The target was an archaeal DUF5611 domain-containing protein, possibly just one domain of it.

Target sequence: MRLYDFKRGHKKTLDDIASIMEELFGEVRSEEGRLIASYGALEKIEVWLEGSKMAVETTSKRVDNATAQDTLKRWNEFLFCVTGYTAKERKKKMSKT

Starting nanobody, numbered sequentially along the chain: QVQLQESGGGLVQAGGSLRLSCAASGSIFSVIMMGWYRQAPGKEREFVAGIIRRRVTNYADSVKGRFTISRDNDTVYLQMNSLKPEDTAVYYCAAYQPSPGNGGEIIVYWGQGTQVTVSS

Predicted complex (target, then binder):
């Protein structure tokens, strides 16, 4: 499980996140307060809210290199669109702990 | 490589409306998001509204129900209704584009800003 902070002013509801997941990953279903999708190398993407943070759980499968690169690109787009932090900004935040 | 030009700012009385425009030009390859930010004197720049690709919109809580973002090709608009003195700020357009040829690192481009002043 990974927890992601929202950048100031970028807080999202679960419904907001569902719309973003649908745009980027395709079909999204909701089960017991969790959003569930799949995309590329990510066999299962589970997303929910824990307090003021987005919680994420993923399961991966083996794929070819082109699919893996596309998956990483789409994943970074998702995290940015939801949280407002780029991958570079997230890495910088983590290295300060 | 991407240039953003805002227009539509100005002075308006509380309760009034303004429509901001932002035209993107240059080497537009694959813009994932366009949006509006604002900065009031002595405050940090804050998110106002964004549109992902062409249709998925998100708003800051302080503007929900009053502001509407829309996009037509490479131009993004912000319709601002029921304006309040606390909406007074410089409004900046932003565009977010994945870098070509690397793992989708997002590059942000900013406009010069347009002043919105809401008098009481």
């Amino acid at each position: 499980m990974r927890l992601y902070d929202f950048k100031r002013g970028h807080k999202k509801t679960l419904d907001d996140i569902a719309s973003i997941m649908e745009e980027l990953f395709g079909e999204v279903r909701s089960e017991e307060g969790r959003l569930i999708a799949s995309y590329g190398a990510l066999e299962k993407i589970e997303v929910w809210l824990e307090g003021s943070k987005m919680a994420v759980e993923t399961t991966s499968k083996r794929v070819d290199n082109a699919t893996a690169q596309d998956t990483l690109k789409r994943w970074n787009e998702f995290l940015f669109c939801v949280t407002g932090y780029t991958a570079k900004e997230r890495k910088k935040k983590m290295s300060k702990t | 490589q991407v240039q953003l030009q805002e227009s539509g700012g100005g002075l308006v009385q509380a309760g009034g409306s303004l429509r901001l425009s932002c035209a993107a030009s240059g080497s537009i390859f694959s813009v994932i998001m366009m949006g509006w930010y604002r900065q009031a004197p002595g405050k940090e720049r804050e998110f106002v509204a964004g549109i992902i690709r062409r249709r998925v919109t998100n708003y800051a809580d302080s503007v929900k129900g009053r502001f509407t973002i829309s996009r037509d090709n490479d131009t993004v608009y912000l319709q601002m209704n029921s304006l309040k003195p606390e909406d007074t700020a410089v409004y900046y357009c932003a565009a977010y584009q994945p870098s070509p040829g690397n793992g989708g690192e997002i590059i942000v481009y900013w406009g010069q800003g347009t002043q919105v002043t809401v008098s009481s």

All structures and binding effects described here were inferred by computation, and none was measured.

The first round made the substitution Y96D in the nanobody's CDR3, where Tyr96 lay against the target's Phe80. It was predicted to destabilize the complex, and the starting design remained the reference, meaning the best design so far. The variant could not be placed on the target with confidence. A short, charged aspartate is probably a poor replacement for an aromatic ring beside a hydrophobic side chain.

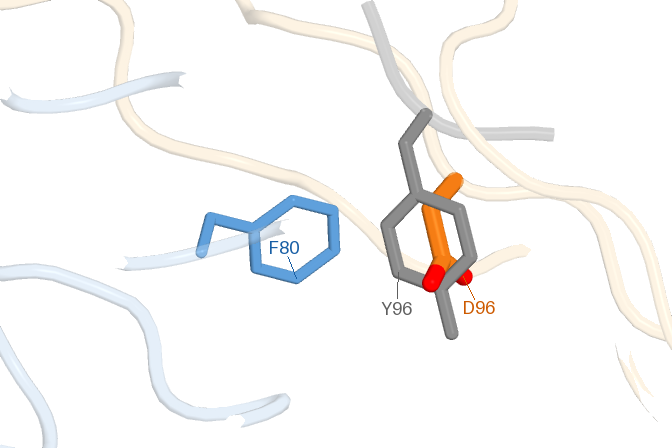
Y96D beside the target's Phe80, with the old side chain in gray, the new one in orange and target residues in blue. Only one of the repeated predictions is pictured each time, with dashes for its possible hydrogen bonds; the discussion ignores those that don't recur across predictions.

Round 2 tried I32S in CDR1, where Ile32 rested against the target's Glu77. The variant was inferior by the score and was dropped. It yielded no reliable binding geometry, so there were no new contacts to read. The smaller serine may have left too little nonpolar surface against the target helix.

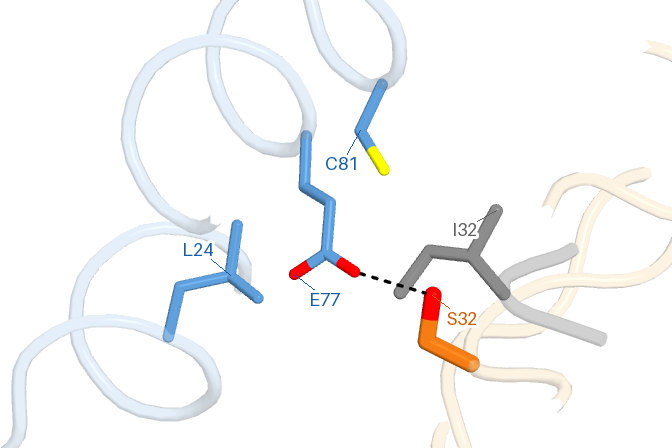
I32S with the target's Leu24, Glu77 and Cys81.

Round 3 changed the same Glu77-contacting residue with I32V, which removes one carbon and keeps the side chain hydrophobic. Predicted affinity decreased, and the reference kept Ile32. The placement was again uncertain, leaving the cause unclear. In the starting design, at least, retaining hydrophobic character was not enough.

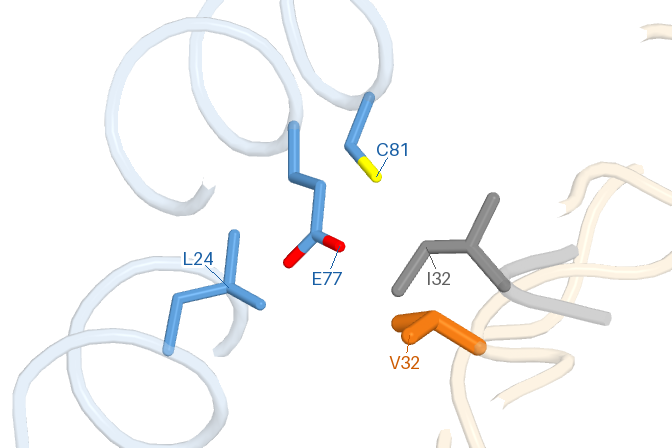
I32V with the target's Leu24, Glu77 and Cys81.

In round 4, P98S replaced a CDR3 proline that touched the target's Lys73. This was predicted to boost binding, and the variant became the reference. Ser98 sat against the target's Glu77 and formed a hydrogen bond with it. The likely benefit was a small donor within reach of the carboxylate, something proline cannot provide.

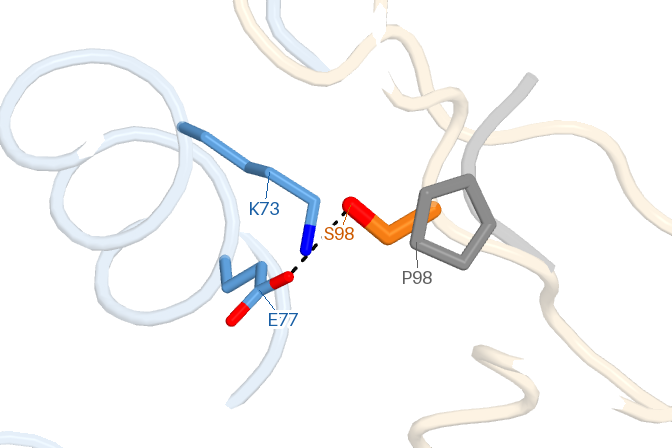
P98S with the target's Lys73 and Glu77.

Round 5 introduced I52P in CDR2, where Ile52 contacted the target's Ile20 and Cys81. Predicted affinity decreased sharply, and the substitution was discarded. No trustworthy model of the complex emerged. Proline restricts the backbone and lacks an amide hydrogen, so it may have distorted CDR2 as well as removing a branched side chain from a hydrophobic patch.

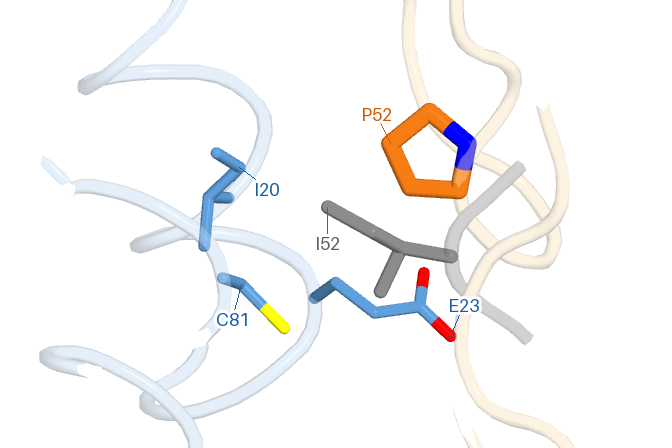
I52P with the target's Ile20, Glu23 and Cys81.

Round 6 tested R53K, also in CDR2. Arg53 lay along the target's Glu23, hydrogen-bonded to its backbone and formed a salt bridge with Glu77, but it also sat near the positively charged Arg74. Predicted affinity was essentially unchanged, and the reference stayed as it was. Lys53 only grazed Glu23 and Leu24. Elsewhere, the nanobody's Val56 left Glu23, while its Phe47 gained contact with the target's Gly9 and its Asn58 hydrogen-bonded to Lys12. Those gains, with relief from the repulsion, may have offset the losses.

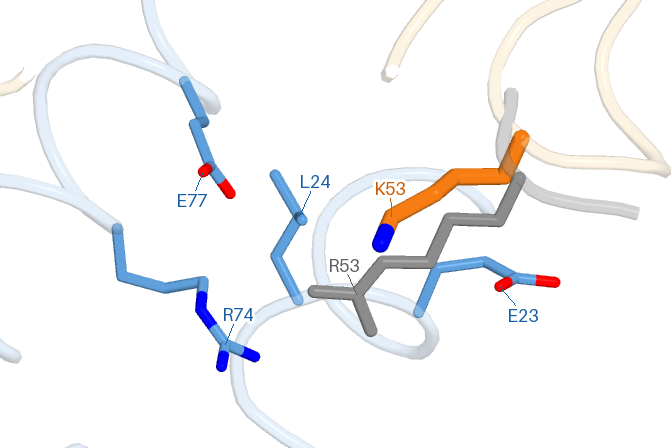
R53K with the target's Glu23, Leu24, Arg74 and Glu77.

In round 7, S98Y exchanged the serine that hydrogen-bonded to the target's Glu77 for a large aromatic residue. The change was expected to hurt, so Ser98 was kept. Tyr98 leaned on Lys73 and made no bond to Glu77. The nanobody's Ile32 lost contact with Phe80, and its Gly103 lost a backbone hydrogen bond to Asn76. New hydrogen bonds from the nanobody's Tyr37 to His10 and from its Glu105 to the Lys88 backbone did not make up for this. The ring probably carried the hydroxyl too far out and displaced the loop.

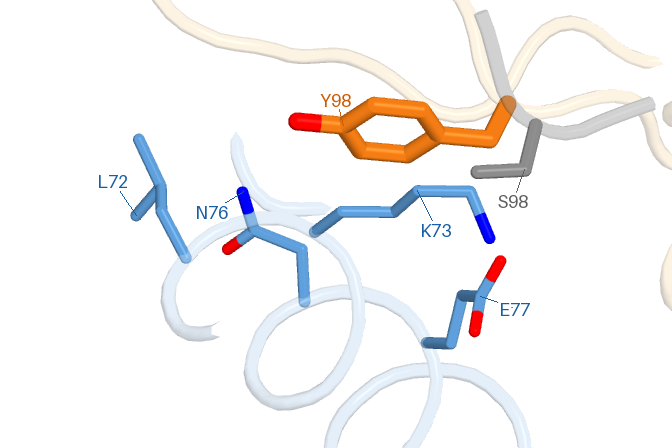
S98Y with the target's Leu72, Lys73, Asn76 and Glu77.

Round 8 used R53G to remove the side chain that reached the target's Glu23 and Glu77 and lay near Arg74. The variant was about level with the reference by the score and was not adopted. Gly53 made no consistent contact, and the nanobody's Arg55 lost its salt bridge to Glu23. The nanobody's Val56 shifted from Ser19 and Glu23 to Lys12 and Asp16, and its Ile32 reached Cys81. Together with the lysine result, this suggested that Arg53 added little overall, because the interface could rearrange without it.

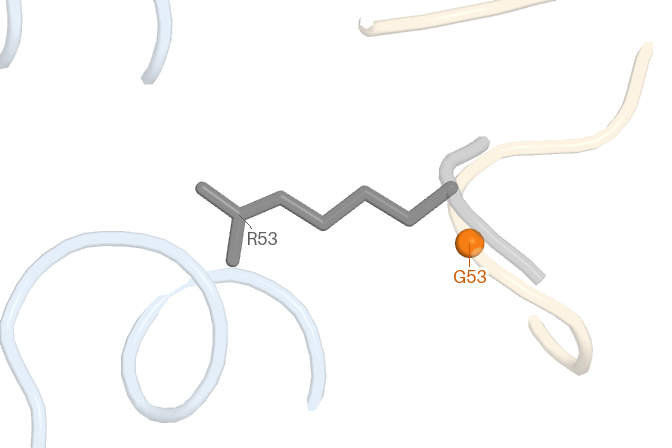
R53G, with the old binder overlaid on the new pose and no target residue near enough to be drawn.

Round 9 combined two substitutions, I32V+G103P. In the reference, Ile32 touched the target's Glu77 and Phe80, and Gly103 in CDR3 made a backbone hydrogen bond to Asn76. The pair was predicted to stabilize the complex, and both were carried forward. Val32 kept the isoleucine's contacts and added Cys81, while Pro103 lay against Leu72 and Lys73. Proline may have stiffened a glycine-rich loop and supplied nonpolar surface. The credit could not be divided, however, because G103P was never tested alone and I32V had been unfavorable on its own in the earlier design lacking Ser98.

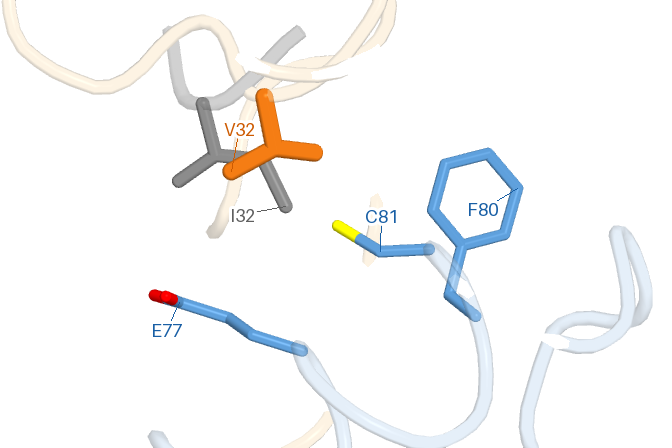
I32V, one of the round's two substitutions, with the target's Glu77, Phe80 and Cys81.

In round 10, R54H altered a CDR2 arginine that only brushed the target's Glu23. It was predicted to diminish binding and was set aside. His54 had no lasting contact with the target, and the nanobody's Pro103, in another loop, lost its contact with Leu72. The local contacts did not explain the result, although weaker long-range attraction to the acidic Glu23 was one possibility.

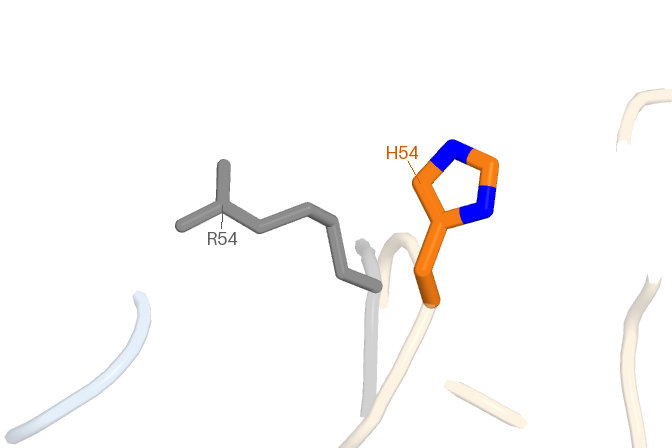
R54H, with the old binder superimposed on the new pose and no target residue close enough to appear.

Round 11 made G104E in CDR3, where Gly104 had only marginal contact with the target's Lys73, Asn76 and Ala87. Predicted affinity increased, making this variant the reference. Glu104 lay against Leu72 and Asn76 and formed a salt bridge with Lys91, while the neighboring Pro103 gained a backbone hydrogen bond to Asn76. Glutamate seemed to suit the site twice over, with its carbon chain covering open surface and its tip meeting an opposite charge.

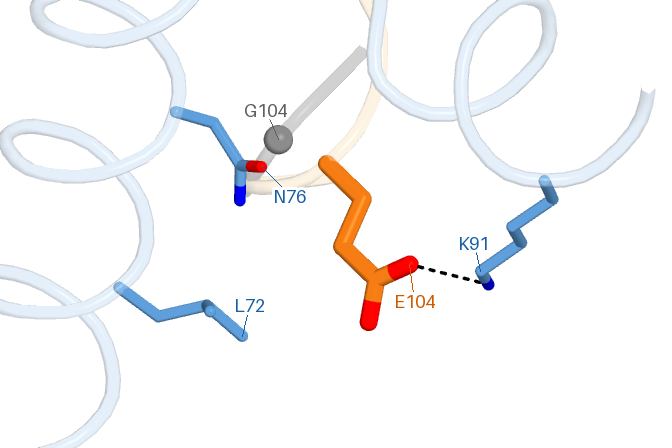
G104E with the target's Leu72, Asn76 and Lys91.

Round 12 tried V56T in CDR2, replacing a methyl group with a hydroxyl on a residue that contacted the target's Lys12, Asp16 and Ile20. The variant was far inferior by the score, and Val56 was retained. Thr56 stayed on Ile20 but moved toward Ser19 and Glu23, hydrogen-bonding to the latter. The nanobody's Arg53 traded its salt bridge with Glu23 for one with Glu77, close to the like-charged Arg74, and its Val32 lost contact with Phe80 and Cys81. The new hydrogen bond may have favored a shifted pose at the expense of hydrophobic packing.

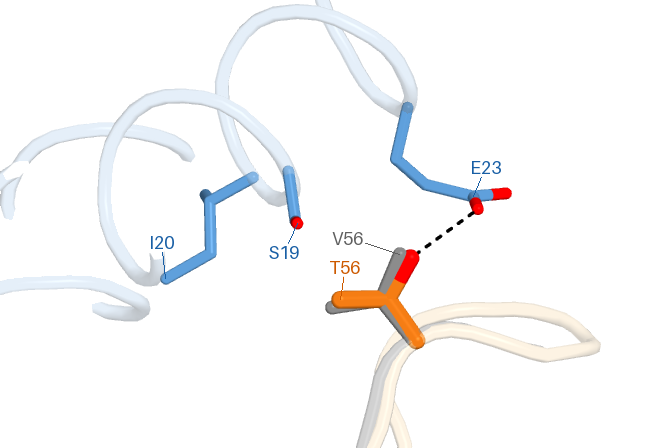
V56T with the target's Ser19, Ile20 and Glu23, the old binder overlaid on the new pose.

In round 13, S98A deleted the hydroxyl through which Ser98 bonded to the target's Glu77. This was predicted to destabilize the complex, so the serine stayed. Ala98 still touched Glu77 but could not hydrogen-bond through its side chain. The nanobody's Glu104 also lost contact with Leu72, though its Arg53 gained a salt bridge to Glu77. Alongside the proline and tyrosine results, this pointed to a need for a short hydrogen-bond donor, with small size alone being insufficient.

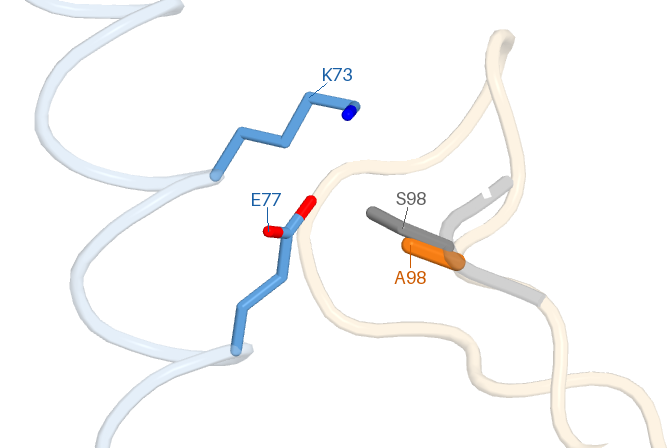
S98A with the target's Lys73 and Glu77.

Round 14 tested Y96R at the CDR3 tyrosine that lay against the target's Phe80. It was expected to hurt substantially and was not kept. Arg96 still touched Phe80, but the nanobody's framework residue Phe47 lost Gly9 and His10, and its Asn58 lost His10 too. Contacts gained by the nanobody's Arg53, Ser98 and Glu104 did not compensate. With both aspartate and arginine unfavorable here, the site appeared to prefer an uncharged aromatic ring to either charge.

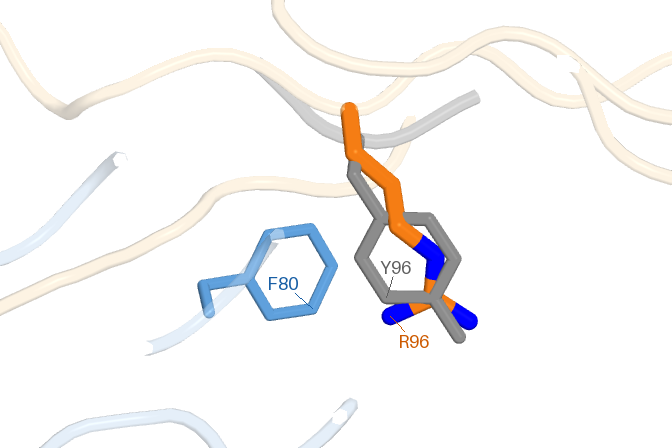
Y96R with the target's Phe80.

Round 15 made I52V, shortening the CDR2 side chain that contacted the target's Ile20 and Cys81. The variant was superior by the score and took over as the reference. Val52 touched the same residues, so the contacts did not account for the gain. Valine may have fitted the patch with less crowding while preserving the branched shape and normal backbone that proline lacked.

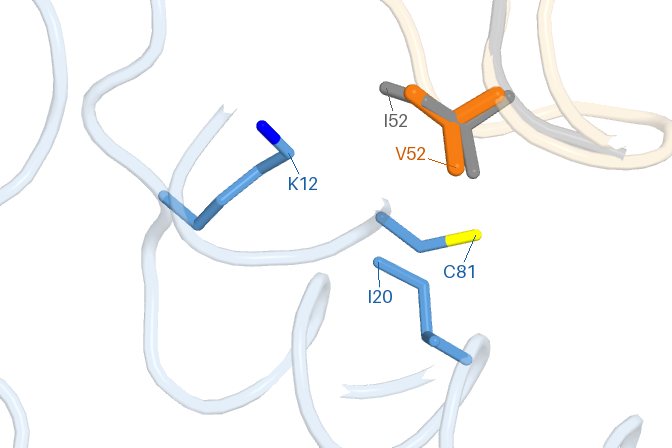
I52V with the target's Lys12, Ile20 and Cys81.

In round 16, M33L replaced a CDR1 methionine that rested on the target's Phe80. Predicted affinity decreased, and the reference was left unchanged. Leu33 still contacted Phe80 and the nanobody's Ser98 picked up Lys73, but its Ser30 lost a hydrogen bond to Lys73 and its Arg53 lost contact with Cys81. Branched leucine probably adapted less well to the space than flexible methionine, nudging nearby residues out of position.

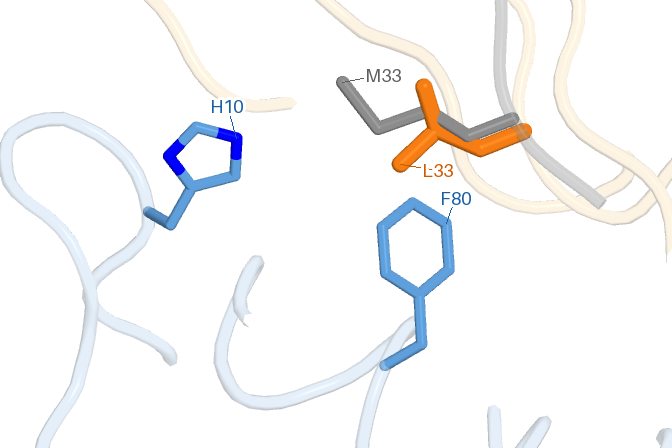
M33L with the target's His10 and Phe80.

The best design overall came from round 15 and carried I32V+I52V+P98S+G103P+G104E. It was far superior to the starting nanobody by the score, and its interface was modelled with confidence.

Final sequence: QVQLQESGGGLVQAGGSLRLSCAASGSIFSVVMMGWYRQAPGKEREFVAGIVRRRVTNYADSVKGRFTISRDNDTVYLQMNSLKPEDTAVYYCAAYQSSPGNPEEIIVYWGQGTQVTVSS

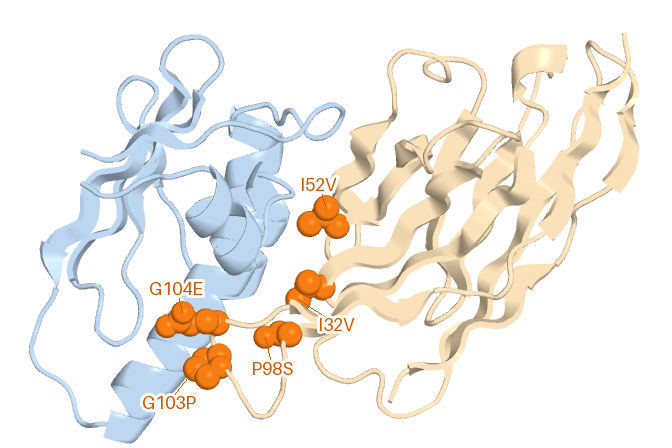
The final complex, with the target in pale blue, the nanobody in pale orange and the side chains that differ from the start as orange spheres.

Taken together, the predictions favored close hydrophobic coverage of the target's Ile20, Phe80 and Cys81. The nanobody's Val32, Met33, Tyr96 and Ile106 surrounded Phe80, with Val52 on Ile20 and Cys81 and Val56 on Ile20. The preferred side chains were an aromatic ring at 96, flexible methionine at 33 and compact valines at 52 and 56. Valine at 32 was favored only in a design that also had Ser98 and Pro103. To one side, the nanobody's Phe47 and Asn58 held the target loop from Gly9 to Lys12, although neither was varied.

Around this core, the predictions favored polar groups matched to a specific partner: a short donor at nanobody position 98 for the target's Glu77, and a glutamate at 104 for Lys91, next to Pro103 lying on Leu72 and Lys73. Position 53 tolerated lysine or glycine when tested, despite the arginine's many interactions. The changes to avoid, by these predictions, were a charge at 96, proline at 52, serine at 32, leucine at 33, histidine at 54, threonine at 56, and either added bulk or loss of the hydroxyl at 98.